A protein surface built largely from loops, with long charged side chains lying beside a few greasy ones, poses an awkward chemical problem. Covering the nonpolar groups is favourable, but any polar group covered with them loses its water and needs a new partner. The surface here belonged to phosphoribosylglycinamide formyltransferase, an enzyme of purine biosynthesis, and the binder was a 69-residue miniprotein with two helices.

Target sequence: MKKIAVFASGNGSNFQAIVENSHLGYEVDVLICNRPNAYVLERAKNLGINTYVFDHKKYKDRRIYEREIIEFLKDRDIKLIVLAGYMRLFSEVLLEKYDGRIINLHPSLLPDFPGVRAIEDAYNAKAKEMGVTIFYVDSGIDTGDIIVQEGFVYEDESLEDIEVKIHKLEHELYPKTIKAILEDM

Starting binder: NEAKLLHKMKILKQFGEMAEKIAAFLEFMIKTGEAGNKPKFMEELNILDSLLDEHAETLKEIIEIVRAQ

Predicted starting complex, target first:
């Protein structure tokens, strides 16, 4: 069973979906979280997933905590880093160590609506299609190579309904994409 | 050439893009507050905190690049 590490900063609904779908053929080895009071830590506890918790505000330079994360991961045989609501950019330290093995998800059909509130932006713009993008992480903000996109036609649903549809799509697509990437390794 | 290096580096562009995203997010937070949705507003404050931390760290990186020259 190939192992992944999941990075998250907040609520962690995608982390939970990733763990709950591990029967697809991967193991979530650890959740790495940069906020000691984030709700995702409660999810990890309830799911029996190991955590690595740090507070990025205690570090002068992200390279320092990235080296500590790499040291923690070095003997755990992590094949893929999966970002699931992780709010920190990476330096070259982590990007180079895991080159080609870091993925993220954005709740829009990139390059459309690259902002923090992508679902609301698409809704307010009355976009014809809405969806999610999974992509490789590079040194830019949401600029890495696209792995997969899935969407649906907007049919004048409420924002609340769109949020439910997007989150459901995220929860289905991310685990399947993780499995597919790991199979090609 | 310091000015040329800084202008060629994508970090200043990223800093500007982050500022635009923060401004748009603040406008959304104002609407959440006007609607009286306290649980959503508290979640949005945590997101804002994360955005501001990253924005400040990007500025520190720019400062360090200039100092190294």
């Amino acid at each position: 069973m190939k192992k992944i590490a999941v990075f998250a900063s907040g609520n962690g609904s995608n982390f939970q979906a990733i763990v709950e779908n591990s029967h697809l053929g991967y193991e979530v080895d650890v959740l790495i979280c940069n906020r000691p009071n984030a709700y995702v830590l409660e999810r990890a506890k309830n799911l029996g997933i190991n955590t690595y918790v740090f507070d990025h505000k205690k570090y002068k330079d992200r390279r320092i905590y990235e080296r500590e994360i790499i040291e923690f991961l070095k003997d755990r045989d992590i094949k893929l880093i999966v970002l699931a609501g992780y709010m920190r950019l990476f330096s070259e330290v982590l990007l180079e160590k895991y080159d080609g093995r870091i993925i993220n998800l954005h709740p829009s059909l990139l390059p459309d609506f690259p902002g923090v509130r992508a679902i609301e932006d698409a809704y307010n713009a009355k976009a014809k299609e809405m969806g999610v993008t999974i992509f490789y992480v590079d040194s830019g903000i949401d600029t890495g190579d696209i792995i997969v996109q899935e969407g649906f036609v907007y049919e004048d649903e409420s924002l609340e309904d769109i949020e439910v549809k997007i989150h459901k799509l995220e929860h289905e697509l991310y685990p399947k994409t993780i499995k597919a990437i790991l199979e090609d390794m | 050439n310091e000015a040329k290096l800084l202008h060629k580096m994508k970090i200043l562009k990223q800093f500007g893009e982050m500022a635009e995203k923060i401004a748009a997010f603040l406008e959304f937070m104002i609407k959440t507050g006007e609607a009286g949705n306290k649980p959503k507003f508290m979640e949005e404050l945590n997101i804002l905190d994360s955005l501001l931390d990253e924005h400040a760290e990007t500025l520190k990186e720019i400062i360090e690049i200039v100092r190294a020259q």

Every structure and every effect on binding below came from a model's prediction of the interface, and none was measured. Each candidate was compared with the template, meaning the best design up to that point. The starting binder could not be placed on the target with confidence.

The first candidate, R67E, was predicted to bind about as well as the start. It reversed a charge near the end of the binder's second helix, but neither version docked reliably, and the replacement was not kept.

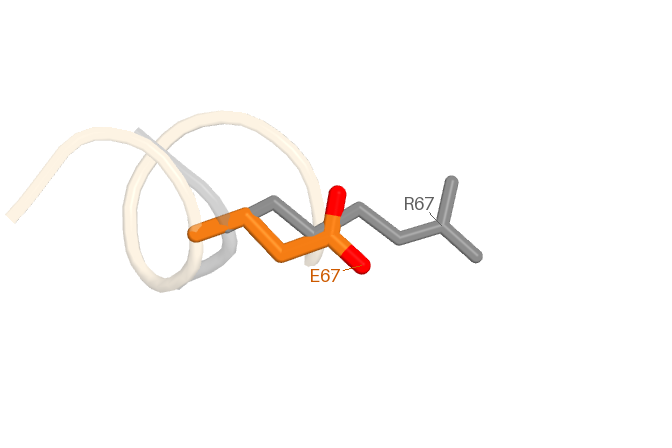
R67E, with no target residue near enough to draw; in the close-ups the old side chain is gray, the new one orange and target residues blue. Only one of the repeated predictions is pictured each time, with dashes for its possible hydrogen bonds; the discussion ignores those that don't recur across predictions.

Q14R+E54K was expected to reduce affinity. It added an arginine to the first helix and turned an acid on the second into a base. The binder became more positive, but with its position still uncertain, no contact could explain the loss.

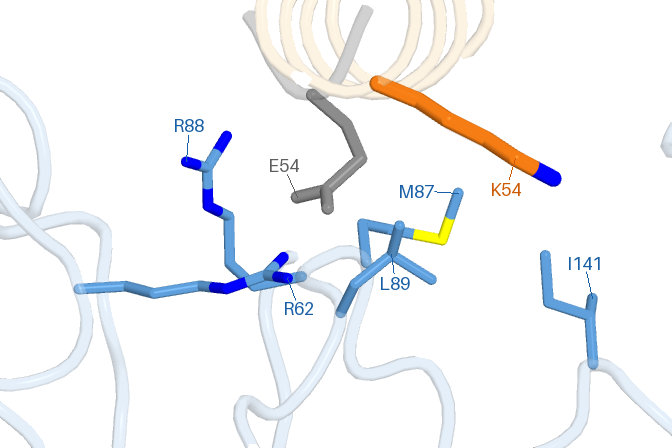
E54K with target Arg62, Met87, Arg88, Leu89 and Ile141.

D53Y+E54A was also predicted to bind worse. Two neighbouring acids on the second helix gave way to an aromatic ring and a methyl group. Again there was no trustworthy pose to interpret.

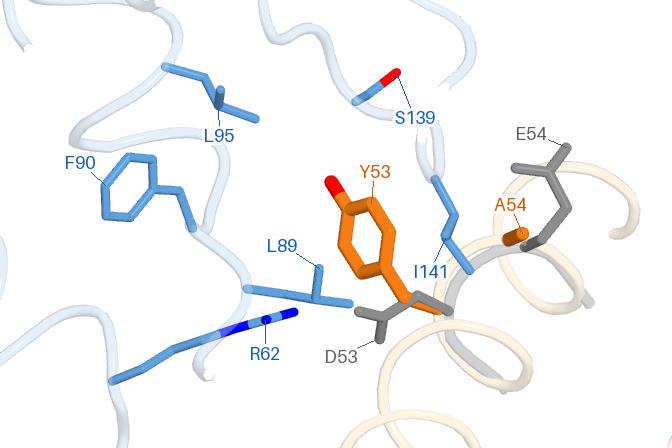
D53Y+E54A with target Arg62, Leu89, Phe90 and Ile141, the old binder laid onto the new pose.

For E57A+E61Q, the prediction was again weaker binding. This pair neutralised two glutamates a turn apart, further along the same helix. The pose remained unresolved, although every candidate that had fallen behind had removed acid from this stretch.

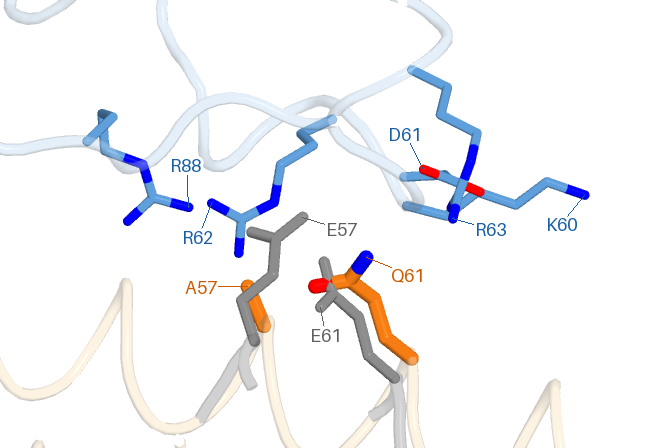
E57A+E61Q with target Lys60, Asp61, Arg62, Arg63 and Arg88.

F25H left predicted affinity essentially unchanged. A smaller, more polar ring replaced phenylalanine on the first helix, but a binder without a settled position revealed little about what that site preferred. The starting design remained the template.

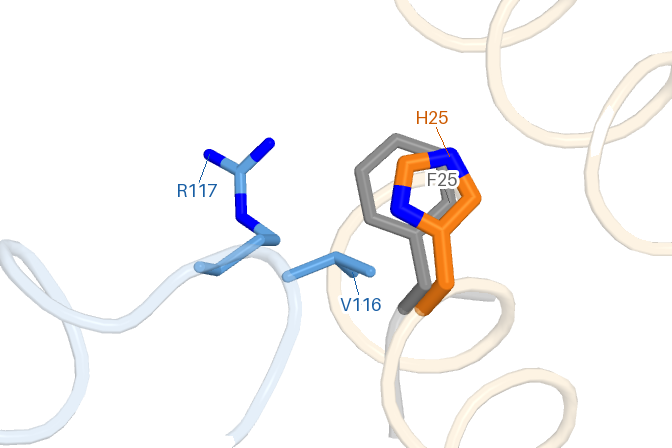
F25H with target Val116 and Arg117.

E20P+G36K was expected to enhance affinity greatly, and it became the template. The binder now had a confident pose, yet neither Pro20 in the first helix nor Lys36 in the connecting loop made consistent contact with the target. Proline usually strains a helix, and replacing glycine restricts a loop, so the pair may have acted through the binder's shape or its overall charge. The contacts did not explain the gain, and neither replacement could be credited alone.

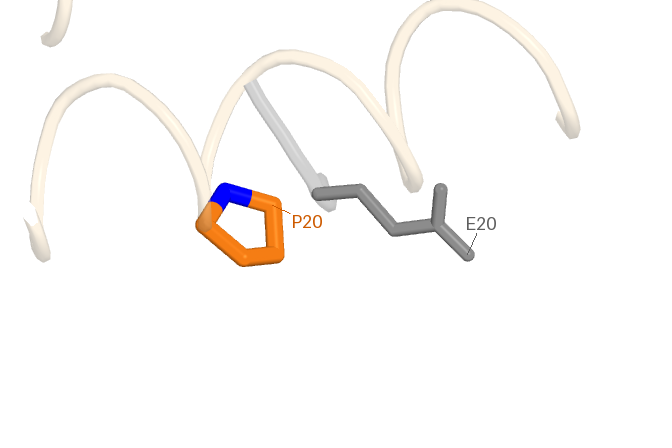
E20P, with the old binder laid onto the new pose and no target residue close enough to draw.

With P20A, predicted binding stayed about level. Alanine made no steady contact either, while binder Glu54 lost its packing against target Leu89. Proline itself therefore seemed unnecessary, leaving the removal of Glu20, the arrival of Lys36, or both as likelier sources of the earlier gain. The template kept Pro20.

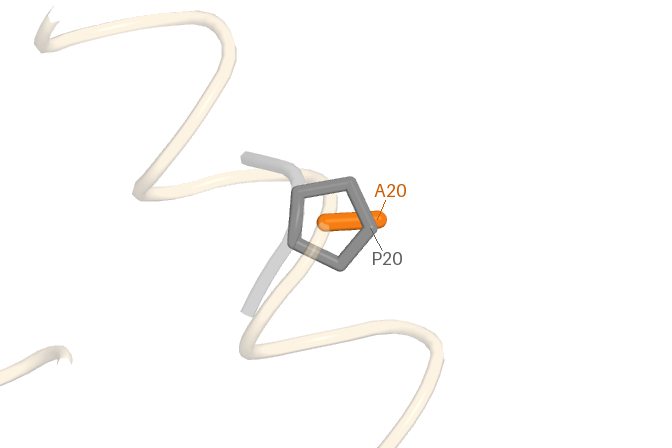
P20A, with no target residue within drawing distance.

E57D also made little difference to expected affinity. Binder Glu57 had formed salt bridges with target Arg62 and Arg88, and had both packed against Arg62 and hydrogen-bonded to its backbone. Aspartate, one methylene shorter, retained only the bridge to Arg88. This suggested that the full reach of glutamate was dispensable as long as an acid remained there. Glu57 stayed in the template.

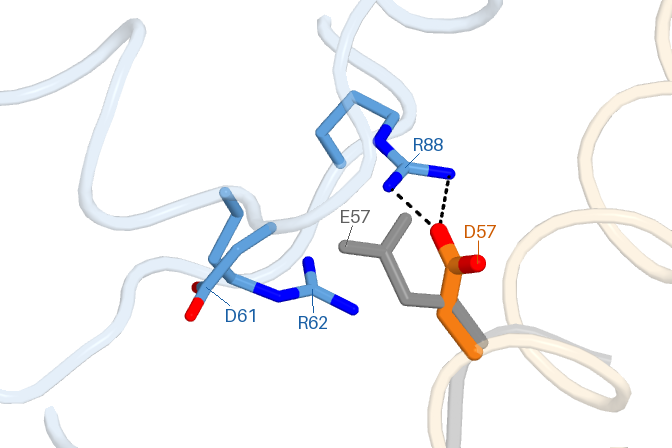
E57D with target Asp61, Arg62 and Arg88.

I22Q was predicted to bind better and was carried forward as the new template. Ile22, on the binder's first helix, had packed against target Val116 and Arg117, whereas glutamine only grazed them. Meanwhile binder Lys21 gained packing against Arg117, and binder Glu43 against target Asn11. Giving up a hydrophobic contact can look like a poor trade, but removing the bulky, branched isoleucine may have let the surrounding residues settle more comfortably.

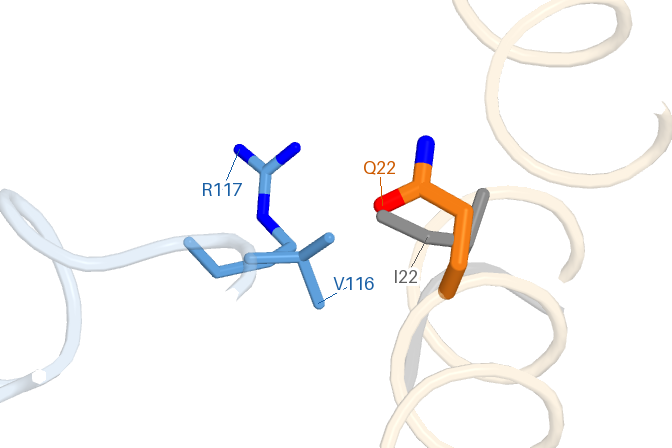
I22Q with target Val116 and Arg117.

E54K+E57K was expected to reduce affinity sharply. In the template, both glutamates had formed salt bridges with target Arg62 and Arg88, and Glu54 had also packed against Arg88 and Leu89 and hydrogen-bonded to the Leu89 backbone. With two lysines, the binder adopted a different pose. Lys54 hydrogen-bonded to the backbone of target Phe90 and Ser139, and Lys57 lay against target Glu92. The likely cause was that two positive charges could not sit comfortably where the arginines had been pairing with acids. The candidate was discarded.

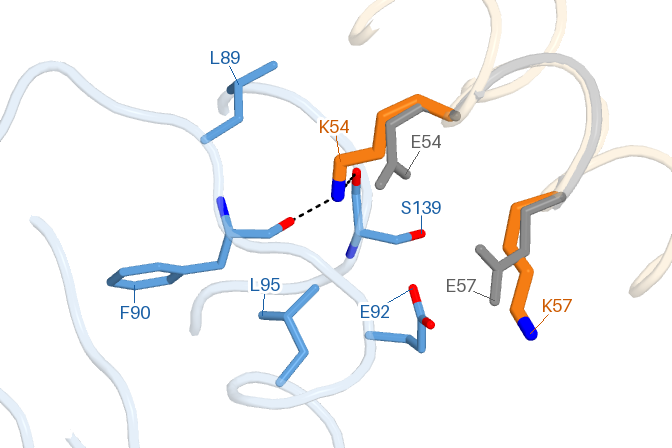
E54K+E57K with target Leu89, Phe90, Glu92 and Ser139, the old binder laid onto the new pose.

K21E+F25L was predicted to bind far worse. Binder Lys21 had made a salt bridge with target Asp121, a hydrogen bond to the backbone of Val116 and a packing contact with Arg117, which binder Phe25 had also leaned on. After the replacements, the complex no longer had a reliable pose. Glutamate would plausibly repel Asp121 and could not donate the hydrogen bond, while leucine lacked a flat ring to lay against the arginine. Their shares of the loss could not be separated.

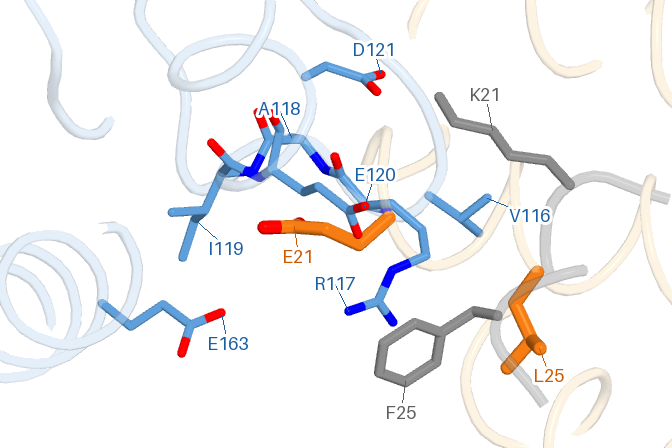
K21E+F25L laid onto the earlier design's pose, with target Val116, Arg117, Glu120 and Asp121.

Predicted affinity fell with E54A+K60R. Ala54 made only glancing contact with target Arg88, losing the glutamate's salt bridges and its hold on Leu89. Binder Lys60 had hydrogen-bonded to the backbone of the target's own Lys60, which the new arginine scarcely reached. Elsewhere, binder Glu57 lost its bridge to target Arg62, and binder Lys8 came close to that same positive side chain. Leaving Arg62 short of acidic partners was a plausible cause, though the replacement at position 60 may have contributed.

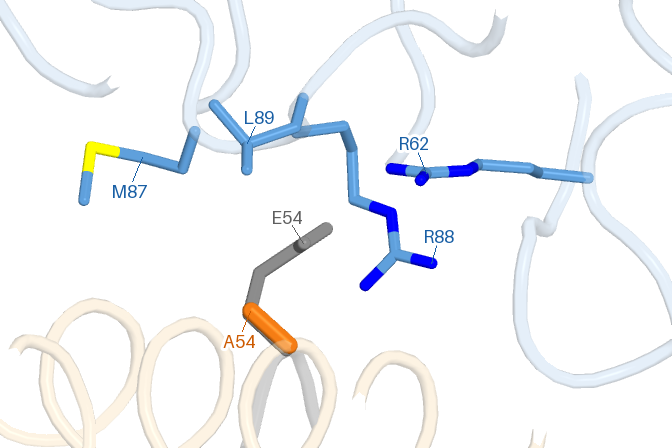
E54A with target Arg62, Met87, Arg88 and Leu89.

S50R was expected to reduce affinity. The small Ser50 on the binder's second helix had hydrogen-bonded to target Arg35 and packed against Met87. Arginine kept contact with Met87 and added packing and a backbone hydrogen bond at target Ser9, but it brought a positive charge next to Arg35. Binder Asn46 also exchanged its backbone hydrogen bond with Arg35 for a side-chain one. The new contacts apparently failed to offset the repulsion and the lost serine bond, so Ser50 was retained.

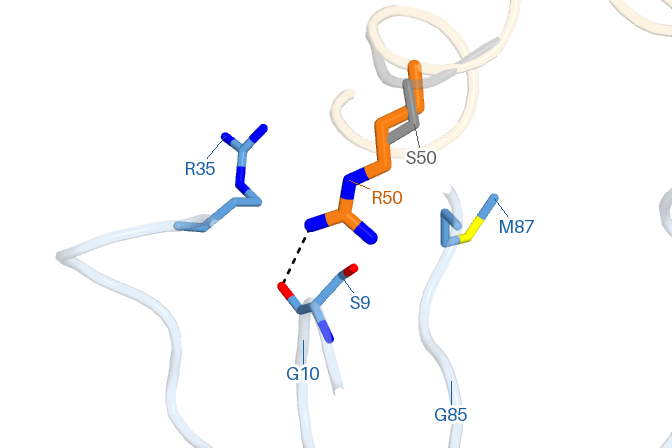
S50R with target Ser9, Gly10, Arg35, Gly85 and Met87.

K21M+E61H was predicted to bind much worse. Methionine is about as long as lysine but has no charged amine, and it merely brushed target Asp121, with the contacts to Val116 and Arg117 gone. On the second helix, Glu61 had formed a salt bridge with target Arg62, whereas histidine found no steady partner. Each helix thus lost a charge pair, and either loss or both could have driven the result.

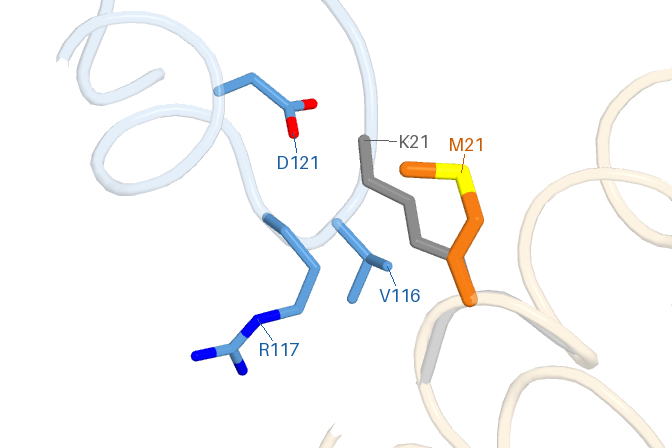
K21M with target Val116, Arg117 and Asp121.

E2K was expected to leave affinity much as it was. Neither side chain, at the beginning of the binder's first helix, engaged the target consistently, which probably explained why this charge reversal was tolerated. It was not adopted.

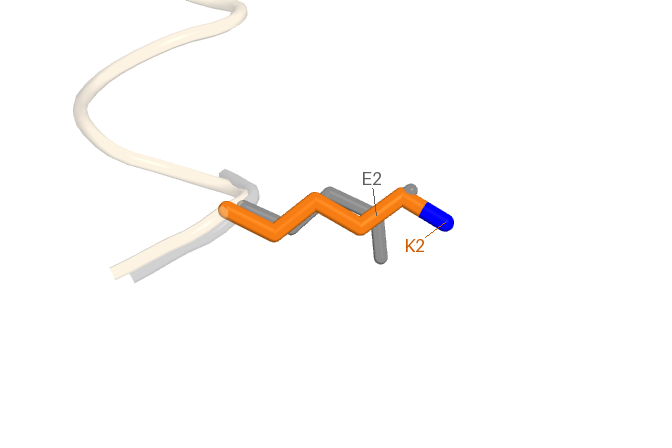
E2K, with no target residue near enough to be shown.

The best design overall carried E20P+I22Q+G36K. It had a confidently modelled interface and was predicted to bind far better than the start.

Final binder: NEAKLLHKMKILKQFGEMAPKQAAFLEFMIKTGEAKNKPKFMEELNILDSLLDEHAETLKEIIEIVRAQ

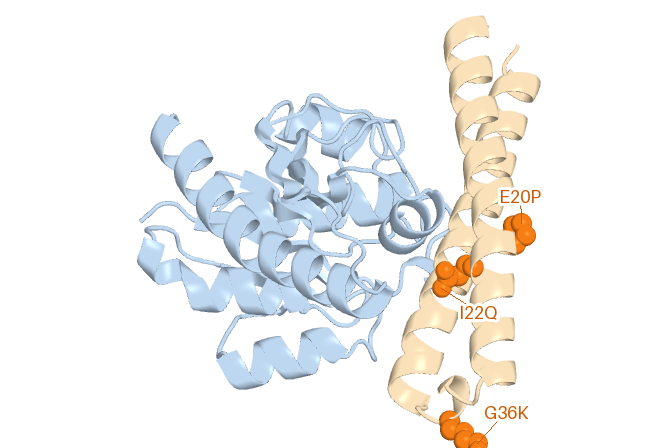
The whole final complex, with the target pale blue, the binder pale orange and the side chains that differ from the start as orange spheres.

Taken together, the predictions favoured an acidic second helix facing the target's basic residues. Binder Glu54, Glu57 and Glu61 gathered around target Arg62, with the first two also bridging Arg88, and aspartate was tolerated at 57. Every candidate that removed one of these charges was predicted to bind worse, although always with a second replacement present. Binder Asp49 paired with target Arg35 and Lys57, Asp53 with Lys57, Glu44 with Arg117 and Glu64 with Arg63. At position 50, a small hydrogen-bonding serine was preferred to arginine.

On the first helix, the predictions favoured lysine at 21, reaching target Asp121 and the Val116 backbone, and glutamine over isoleucine at 22. Phe25 lay against target Arg117, though the need for its ring was not established. Binder Ile11, Phe15, Met18 and Leu51 covered the nonpolar patch formed by target Leu89, Val116 and Ile141, and His7 hydrogen-bonded to target Ser139, but those roles rested on the modelled structure alone. The changes to avoid, by these predictions, were placing positive charge against the target's Arg35, Arg62 or Arg88, stripping away the acids that paired with them, and giving up the amine at binder position 21.